The target is an antibiotic biosynthesis monooxygenase from Pseudomonadota.

Target sequence: MFLAMNRFQVIKDKAGDFEAMWLGRDSDLPNNPGFVEFRLLRGPEHEDYILYASHTFWESEADFVTWTKSESFRKAHKNAGKASDPVTIGHPNFESFETLQTIGKSGG

Starting nanobody, numbered sequentially along the chain: EVQLVESGGGLVQPGRSLTLSCAASGFSVSSYVMGWYRQAPGKQRELVAAIGRRGTLYADSVKGRFTISRDNAKNSIYLQMNSLRPEDTALYYCAALDVFEASIYWGQGTQVTVSS

Backbone model:
Amino acid sequence: MFLAMNRFQVIKDKAGDFEAMWLGRDSDLPNNPGFVEFRLLRGPEHEDYILYASHTFWESEADFVTWTKSESFRKAHKNAGKASDPVTIGHPNFESFETLQTIGKSGG
Amino acid sequence: EVQLVESGGGLVQPGRSLTLSCAASGFSVSSYVMGWYRQAPGKQRELVAAIGRRGTLYADSVKGRFTISRDNAKNSIYLQMNSLRPEDTALYYCAALDVFEASIYWGQGTQVTVSS
């Protein structure tokens, strides 16, 4: 299982706006081959921002790479550079991970 | 070009109702989380209500009184404001919340004044 992670530095006074836009969004992500699960996470508060992270689990790195080249990915990123009022400090930090071990809860 | 045009503001008495409208052009309201914000004199702009494909969200101060809705055919959103109070007096803005740019696009605003 492959984990793609983005870390966001969200402006404190705009955390509610960040949450509203992410929780309410129309996402085509679940319709992509190899998609497993998405999580949006609220992290700790720092001096100048609140940390948030997105975790997207894929069956394989190849499935993730295929998604990044897809029309769904292009469509989601096409409006960069328009006049707007940002809710984050800079761009998200991307990191990726290969799962080496999974331990689930015993039983059902 | 992205534009948001609010209408329906005015002067109303406490306890009355008002409906705000926002017509969008240059994009589809179904593609974004859409919101209503308000700014009272001397205060910061605050989120009042938001609507996306996954549901609606309301500020605690308006829950049970205000209802946000969306009409994709008219490319518009609405705010039904019931049981209006003087504290609801503000300039109301339509907004498009862009998750991909992590940014907000604003309309010009429509004034709502609630007074006796």

All structures and binding changes here are computational predictions, not measurements.

Is binding to the target preserved, improved, or reduced following S103→G in the nanobody's CDR3?

Result: Preserved, as predicted. S103 only grazes target M21 and the S84–V87 loop, and glycine grazes nearly the same surface, so the serine side chain probably contributes little. The starting nanobody remains the template, the best design so far, on which each mutant is built.

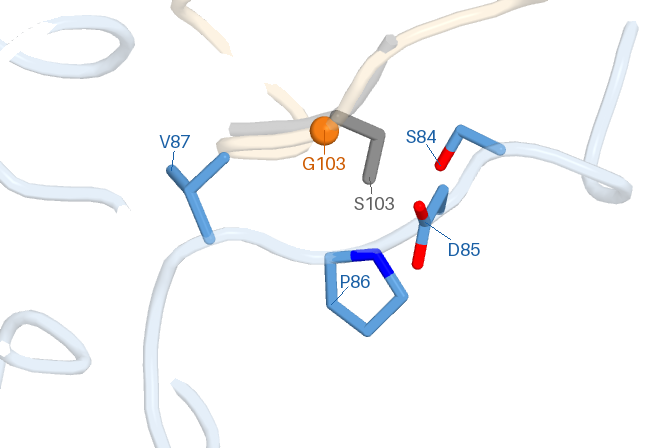
S103→G beside target S84, D85, P86 and V87, with the old side chain gray, the new one orange and target residues blue. Only one of the repeated predictions is pictured each time, with dashes for its possible hydrogen bonds; the discussion ignores those that don't recur across predictions.

Rank the CDR3 mutant A102→I against the template: which binds the target more strongly?

Result: Neither; they look equivalent in the model. A102 rests against target T88 and shares a backbone hydrogen bond with V87. Isoleucine keeps both and reaches the hydrophobic target residues F8, F18 and P92. The contacts do not explain why this extra packing brings no gain, and the mutation is not kept.

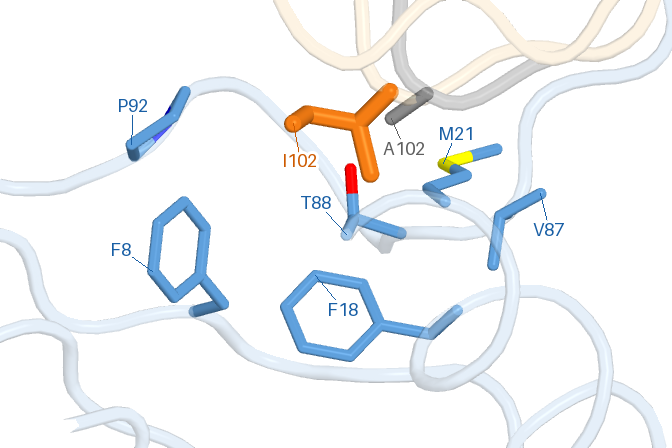
A102→I with target F8, F18, V87, T88 and P92.

Does V33→I, in CDR1, strengthen or weaken the complex with the target?

Result: It is predicted to weaken it. V33 lies against M21 and G24 of a target helix. The mutant cannot be placed reliably on the target, so its contacts are unknown, but even one extra carbon may crowd this close approach. Valine stays.

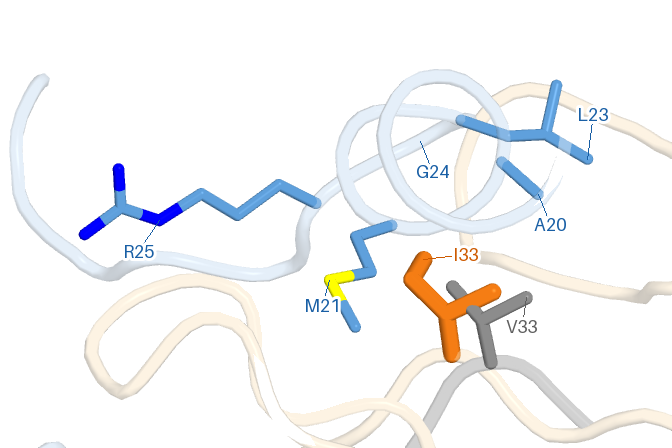
V33→I with target A20, M21, L23 and G24.

Does the CDR3 mutant I104→V bind the target less or more avidly than the template?

Result: Less avidly, by prediction. I104 packs against target D17 and V87, while its backbone hydrogen-bonds to D85. No dependable binding geometry emerges for the mutant. Valine may be too short to span the gap between helix and loop, and isoleucine is retained.

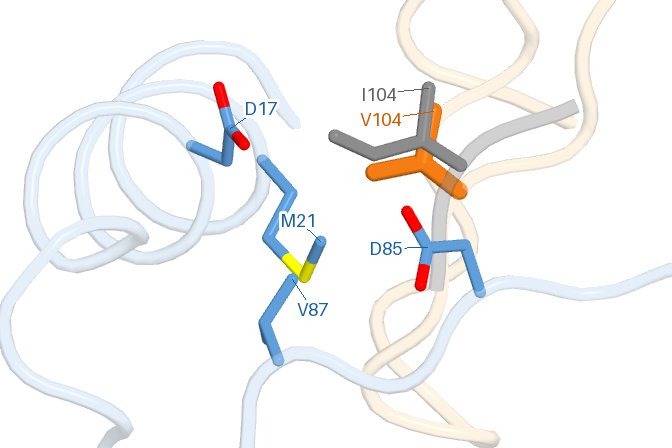
I104→V with target D17, M21, D85 and V87.

By your best estimate, does L97→F in CDR3 strengthen, weaken or preserve binding?

Result: Weakens, by the computed estimate. L97 covers target A20 and M21, a nonpolar patch on the helix. Phenylalanine is also hydrophobic, but the model finds no convincing complex for it, suggesting that shape matters here as well. Leucine stays.

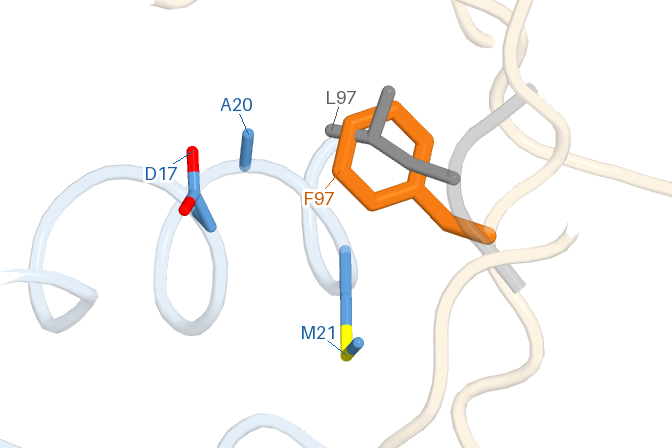
L97→F with target D17, A20 and M21.

Is binding preserved, improved, or reduced following Y32→V in CDR1?

Result: Reduced, in the prediction. Y32 has no consistent contact with the target, and valine merely brushes target N79, so the contacts leave the loss unexplained. The tyrosine might support the shape of CDR1, and it remains in the template.

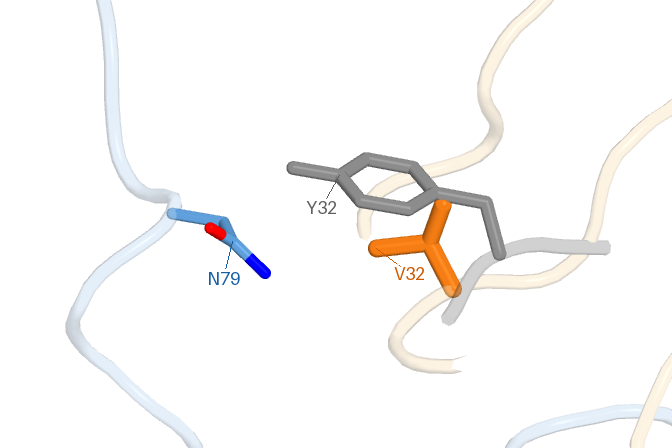
Y32→V with target N79.

Rank the CDR3 mutant Y105→W against the template: which binds more strongly?

Result: Neither; their predicted binding is about equal. Both aromatic side chains lie against target S84. The larger ring system finds no additional partner, which may be why it adds nothing. The template is unchanged.

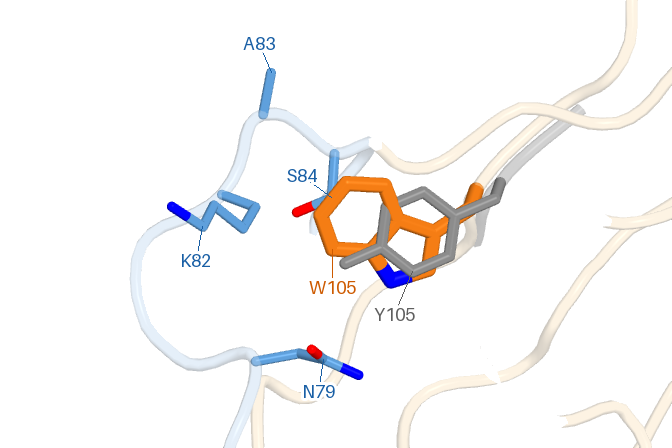
Y105→W with target N79, K82, A83 and S84.

Does S103→L, in CDR3, strengthen or weaken the complex?

Result: It weakens the modelled complex. Where serine only skims the target loop, leucine presses on P86, and the nanobody shifts. Binder R53 picks up contact with target S27 but loses its backbone hydrogen bond to G24. Since glycine is tolerated at 103, added bulk seems the likely problem. Serine stays.

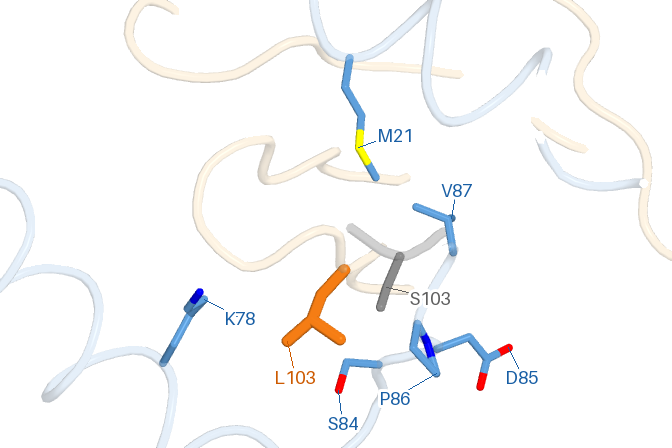
S103→L with target S84, D85, P86 and V87.

Does the CDR2 mutant R53→L bind less or more avidly than the template?

Result: About equally avidly, according to the model. R53 forms a salt bridge with target D26 and a backbone hydrogen bond with G24. Leucine has neither and leans on target S27, while binder V2 gains contact with target K82. Either the polar contacts are worth little or the new packing offsets their loss. The mutation is not carried forward.

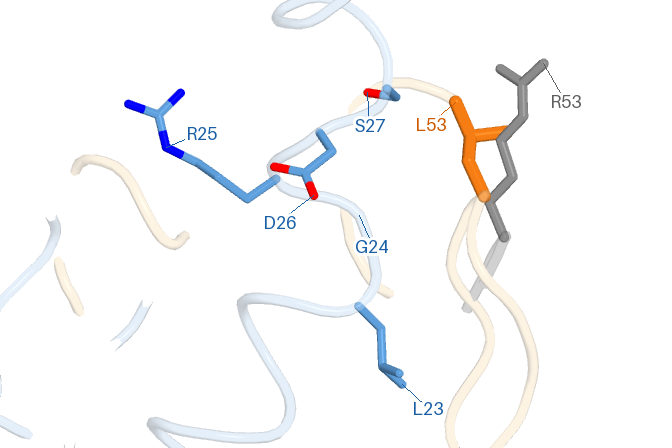
R53→L with target G24, R25, D26 and S27.

What is your best estimate: does V33→Y in CDR1 strengthen, weaken or preserve binding?

Result: Weakens it greatly, by this estimate. Valine's fit against target M21 and G24 gives way to a complex too uncertain to interpret. The loss exceeds that with isoleucine, consistent with a tight space beside the helix that cannot hold an aromatic ring. The template keeps V33.

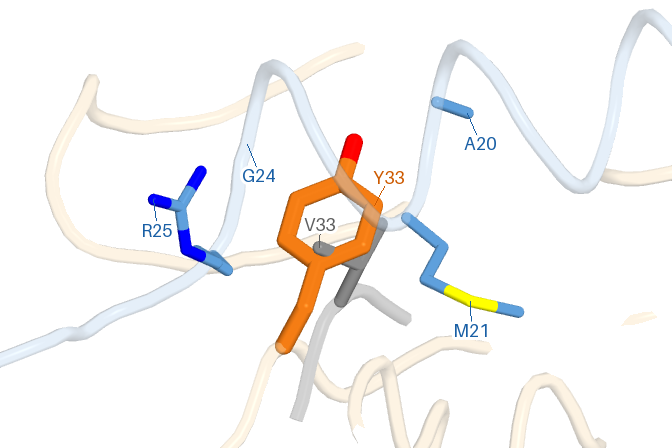
V33→Y with target A20, M21, G24 and R25.

Is binding preserved, improved, or reduced following D98→E in CDR3?

Result: Predicted binding is reduced. D98 makes only glancing contact with target M21, and the mutant has no reliable placement, so the contacts offer little explanation. With the charge unchanged, the extra length of glutamate may disturb the shape of CDR3. Aspartate stays.

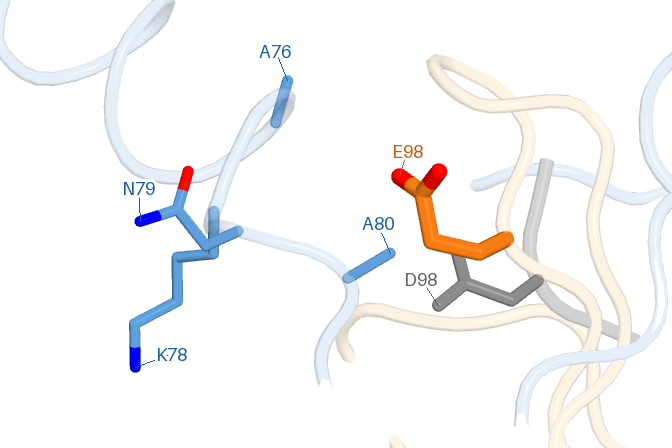
D98→E with target A76, K78, N79 and A80.

Rank the CDR3 mutant L97→I against the template: which binds more strongly?

Result: The template, by a wide predicted margin. Leucine sits on target A20 and M21, whereas its isomer yields no trustworthy complex. Isoleucine branches next to the backbone and may be unable to cover the same patch. Together with the phenylalanine mutant, this points to a need for leucine's particular shape, and L97 is retained.

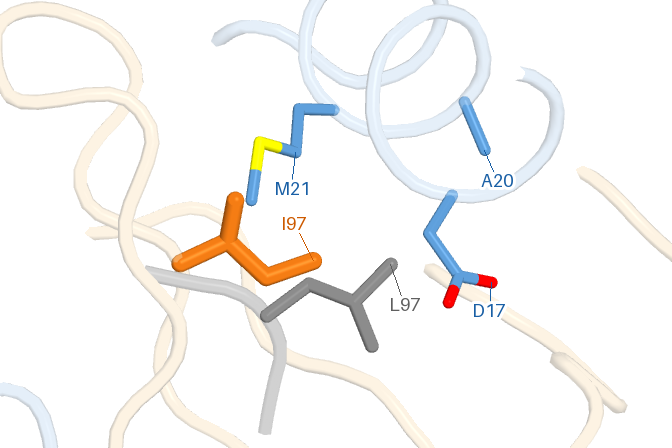
L97→I with target D17, A20 and M21.

Does I104→Y, in CDR3, strengthen or weaken the complex?

Result: It is expected to weaken it severely. Isoleucine fits between target D17 and V87, but with tyrosine the model cannot settle on a binding mode. Both a smaller and a larger residue fare worse, suggesting a space matched to isoleucine, which stays.

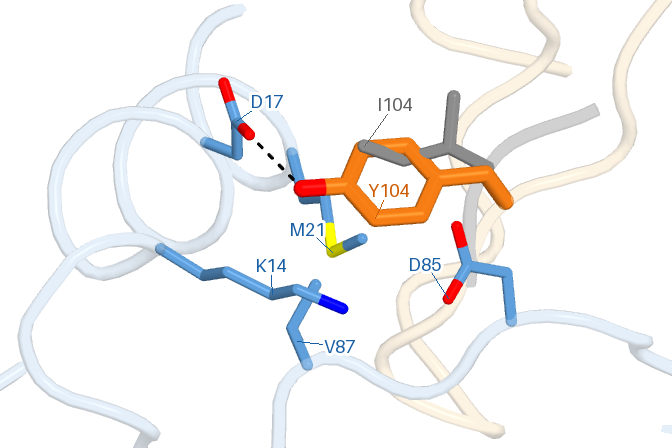
I104→Y with target K14, D17, D85 and V87.

Does the CDR2 mutant G52→F bind less or more avidly than the template?

Result: Far less avidly, as computed. G52 just reaches target G24, and the mutant gives no credible arrangement. Two glycines can let the chains approach closely, so a phenyl ring may wedge them apart or distort CDR2. Glycine is kept.

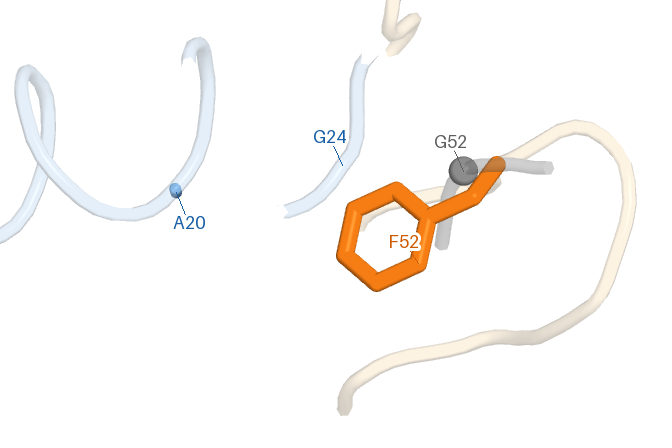
G52→F with target A20 and G24.

By your best estimate, does A102→L in CDR3 strengthen, weaken or preserve binding?

Result: Strengthens, by the model's estimate. Leucine retains alanine's contact with target T88 and backbone hydrogen bond to V87, and extends to F8, F18, W22 and P92. This largely aromatic pocket suits a nonpolar side chain. Isoleucine reaches most of it without benefit, so the gain probably depends on leucine's shape, perhaps including its reach to target W22. A102→L enters the template.

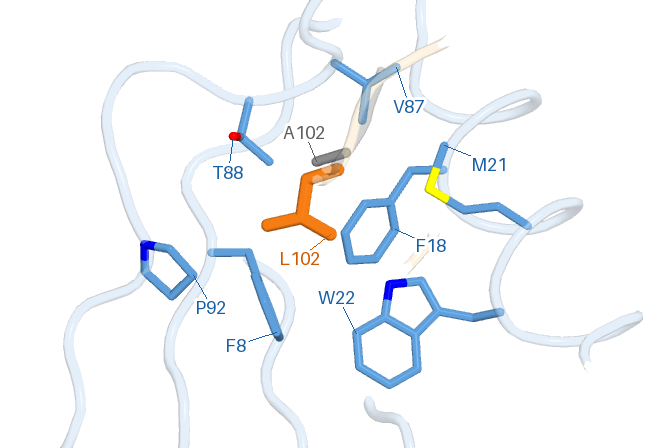
A102→L with target F8, F18, W22, V87, T88 and P92.

Is binding preserved, improved, or reduced following V99→L in CDR3?

Result: Improved, in the prediction. Valine contacts target M21, W22 and R25, and leucine keeps the first two. More changes nearby: binder V33 trades target G24 for L23, and binder R53 and R54 form backbone hydrogen bonds with that same L23. R53 gives up its bond to target G24 and its packing on D26. The longer side chain may help CDR1 and CDR2 seat better on the end of the helix. V99→L is carried forward.

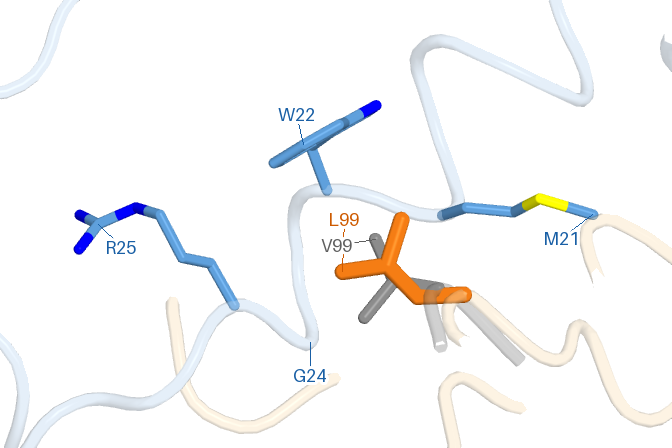
V99→L with target M21, W22, G24 and R25.

Rank the CDR1 mutant V33→L against the template: which binds more strongly?

Result: The template is predicted to bind much more strongly. Valine touches target M21 and L23, and leucine adds A20 and G24. However, binder R53 and R54 both lose their backbone hydrogen bonds to target L23. The extra bulk appears to hold the helix away from CDR2, in keeping with the crowding inferred for isoleucine and tyrosine. Valine stays.

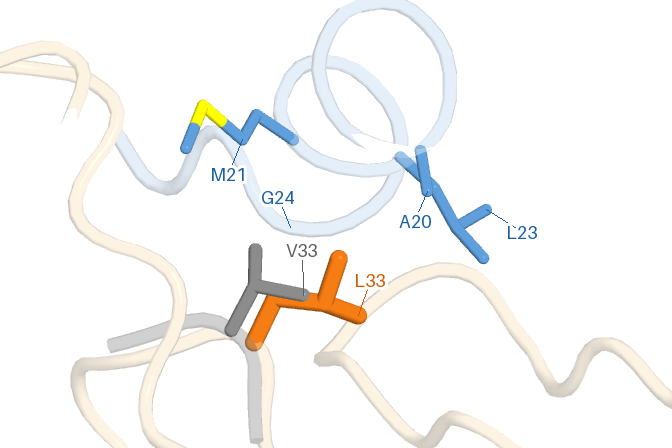
V33→L with target A20, M21, L23 and G24.

Does R54→L, in CDR2, strengthen or weaken the complex?

Result: It strengthens the predicted complex. R54 packs against target L23 and R25, placing two positive charges close together. Leucine preserves that packing and the backbone hydrogen bond to L23, and adds contact with target S27. Relief of charge repulsion is a plausible source of the gain. The mutation is kept.

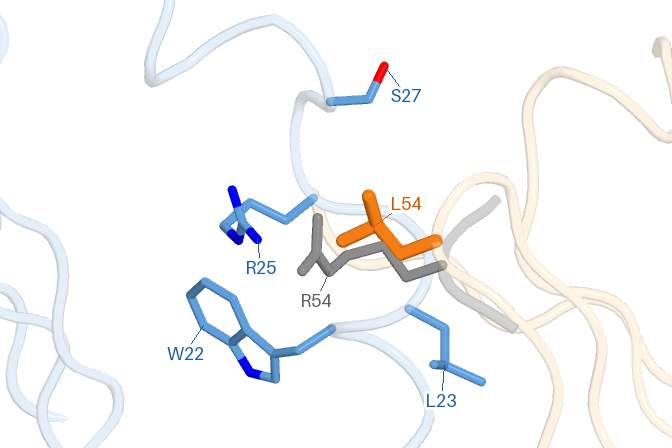
R54→L with target W22, L23, R25 and S27.

The best design overall is R54→L/V99→L/A102→L: EVQLVESGGGLVQPGRSLTLSCAASGFSVSSYVMGWYRQAPGKQRELVAAIGRLGTLYADSVKGRFTISRDNAKNSIYLQMNSLRPEDTALYYCAALDLFELSIYWGQGTQVTVSS

Its predicted binding is far better than that of the starting nanobody, and its interface is modelled with moderate confidence.

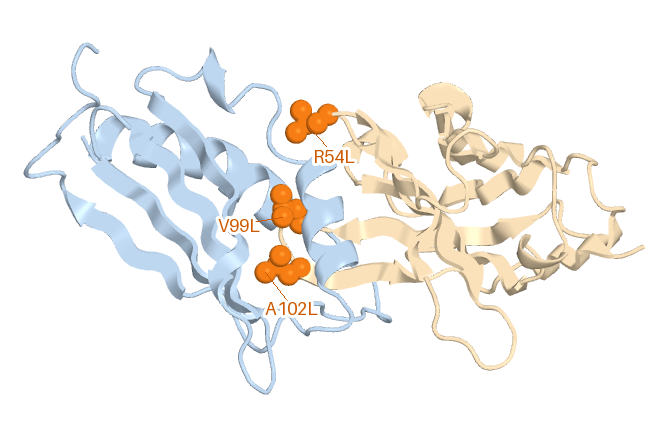
The whole final complex, with the target pale blue, the nanobody pale orange and the side chains of R54→L/V99→L/A102→L as orange spheres.

For this target, the predictions favor closely fitted aliphatic side chains around the helix that carries M21, supported by backbone hydrogen bonds. In the binder's CDR3, they favor leucine at 97 over target A20 and M21, leucine at 99 against M21 and W22, leucine at 102 in the pocket of F8, F18 and P92, and isoleucine at 104 between D17 and V87. In CDR2, uncharged leucine at 54 is preferred to arginine beside target R25.

The backbone hydrogen bonds to preserve join binder 53 and 54 to target L23, binder 102 to target V87, and binder 104 to target D85. In the final model, the binder's Y37 and W106 also hydrogen-bond to target D17 and D85 respectively, and its D98 forms a salt bridge with target K78. There is some latitude in the binder for leucine at 53, glycine at 103 or tryptophan at 105.

The predictions argue against exceeding valine's size at binder position 33, adding bulk at 52 or 103, replacing Y32 with valine, or lengthening D98. They also discourage treating valine, isoleucine and leucine as interchangeable: on this surface, added contact seems to help only when the side chain's shape fits and the neighboring backbones can still pair.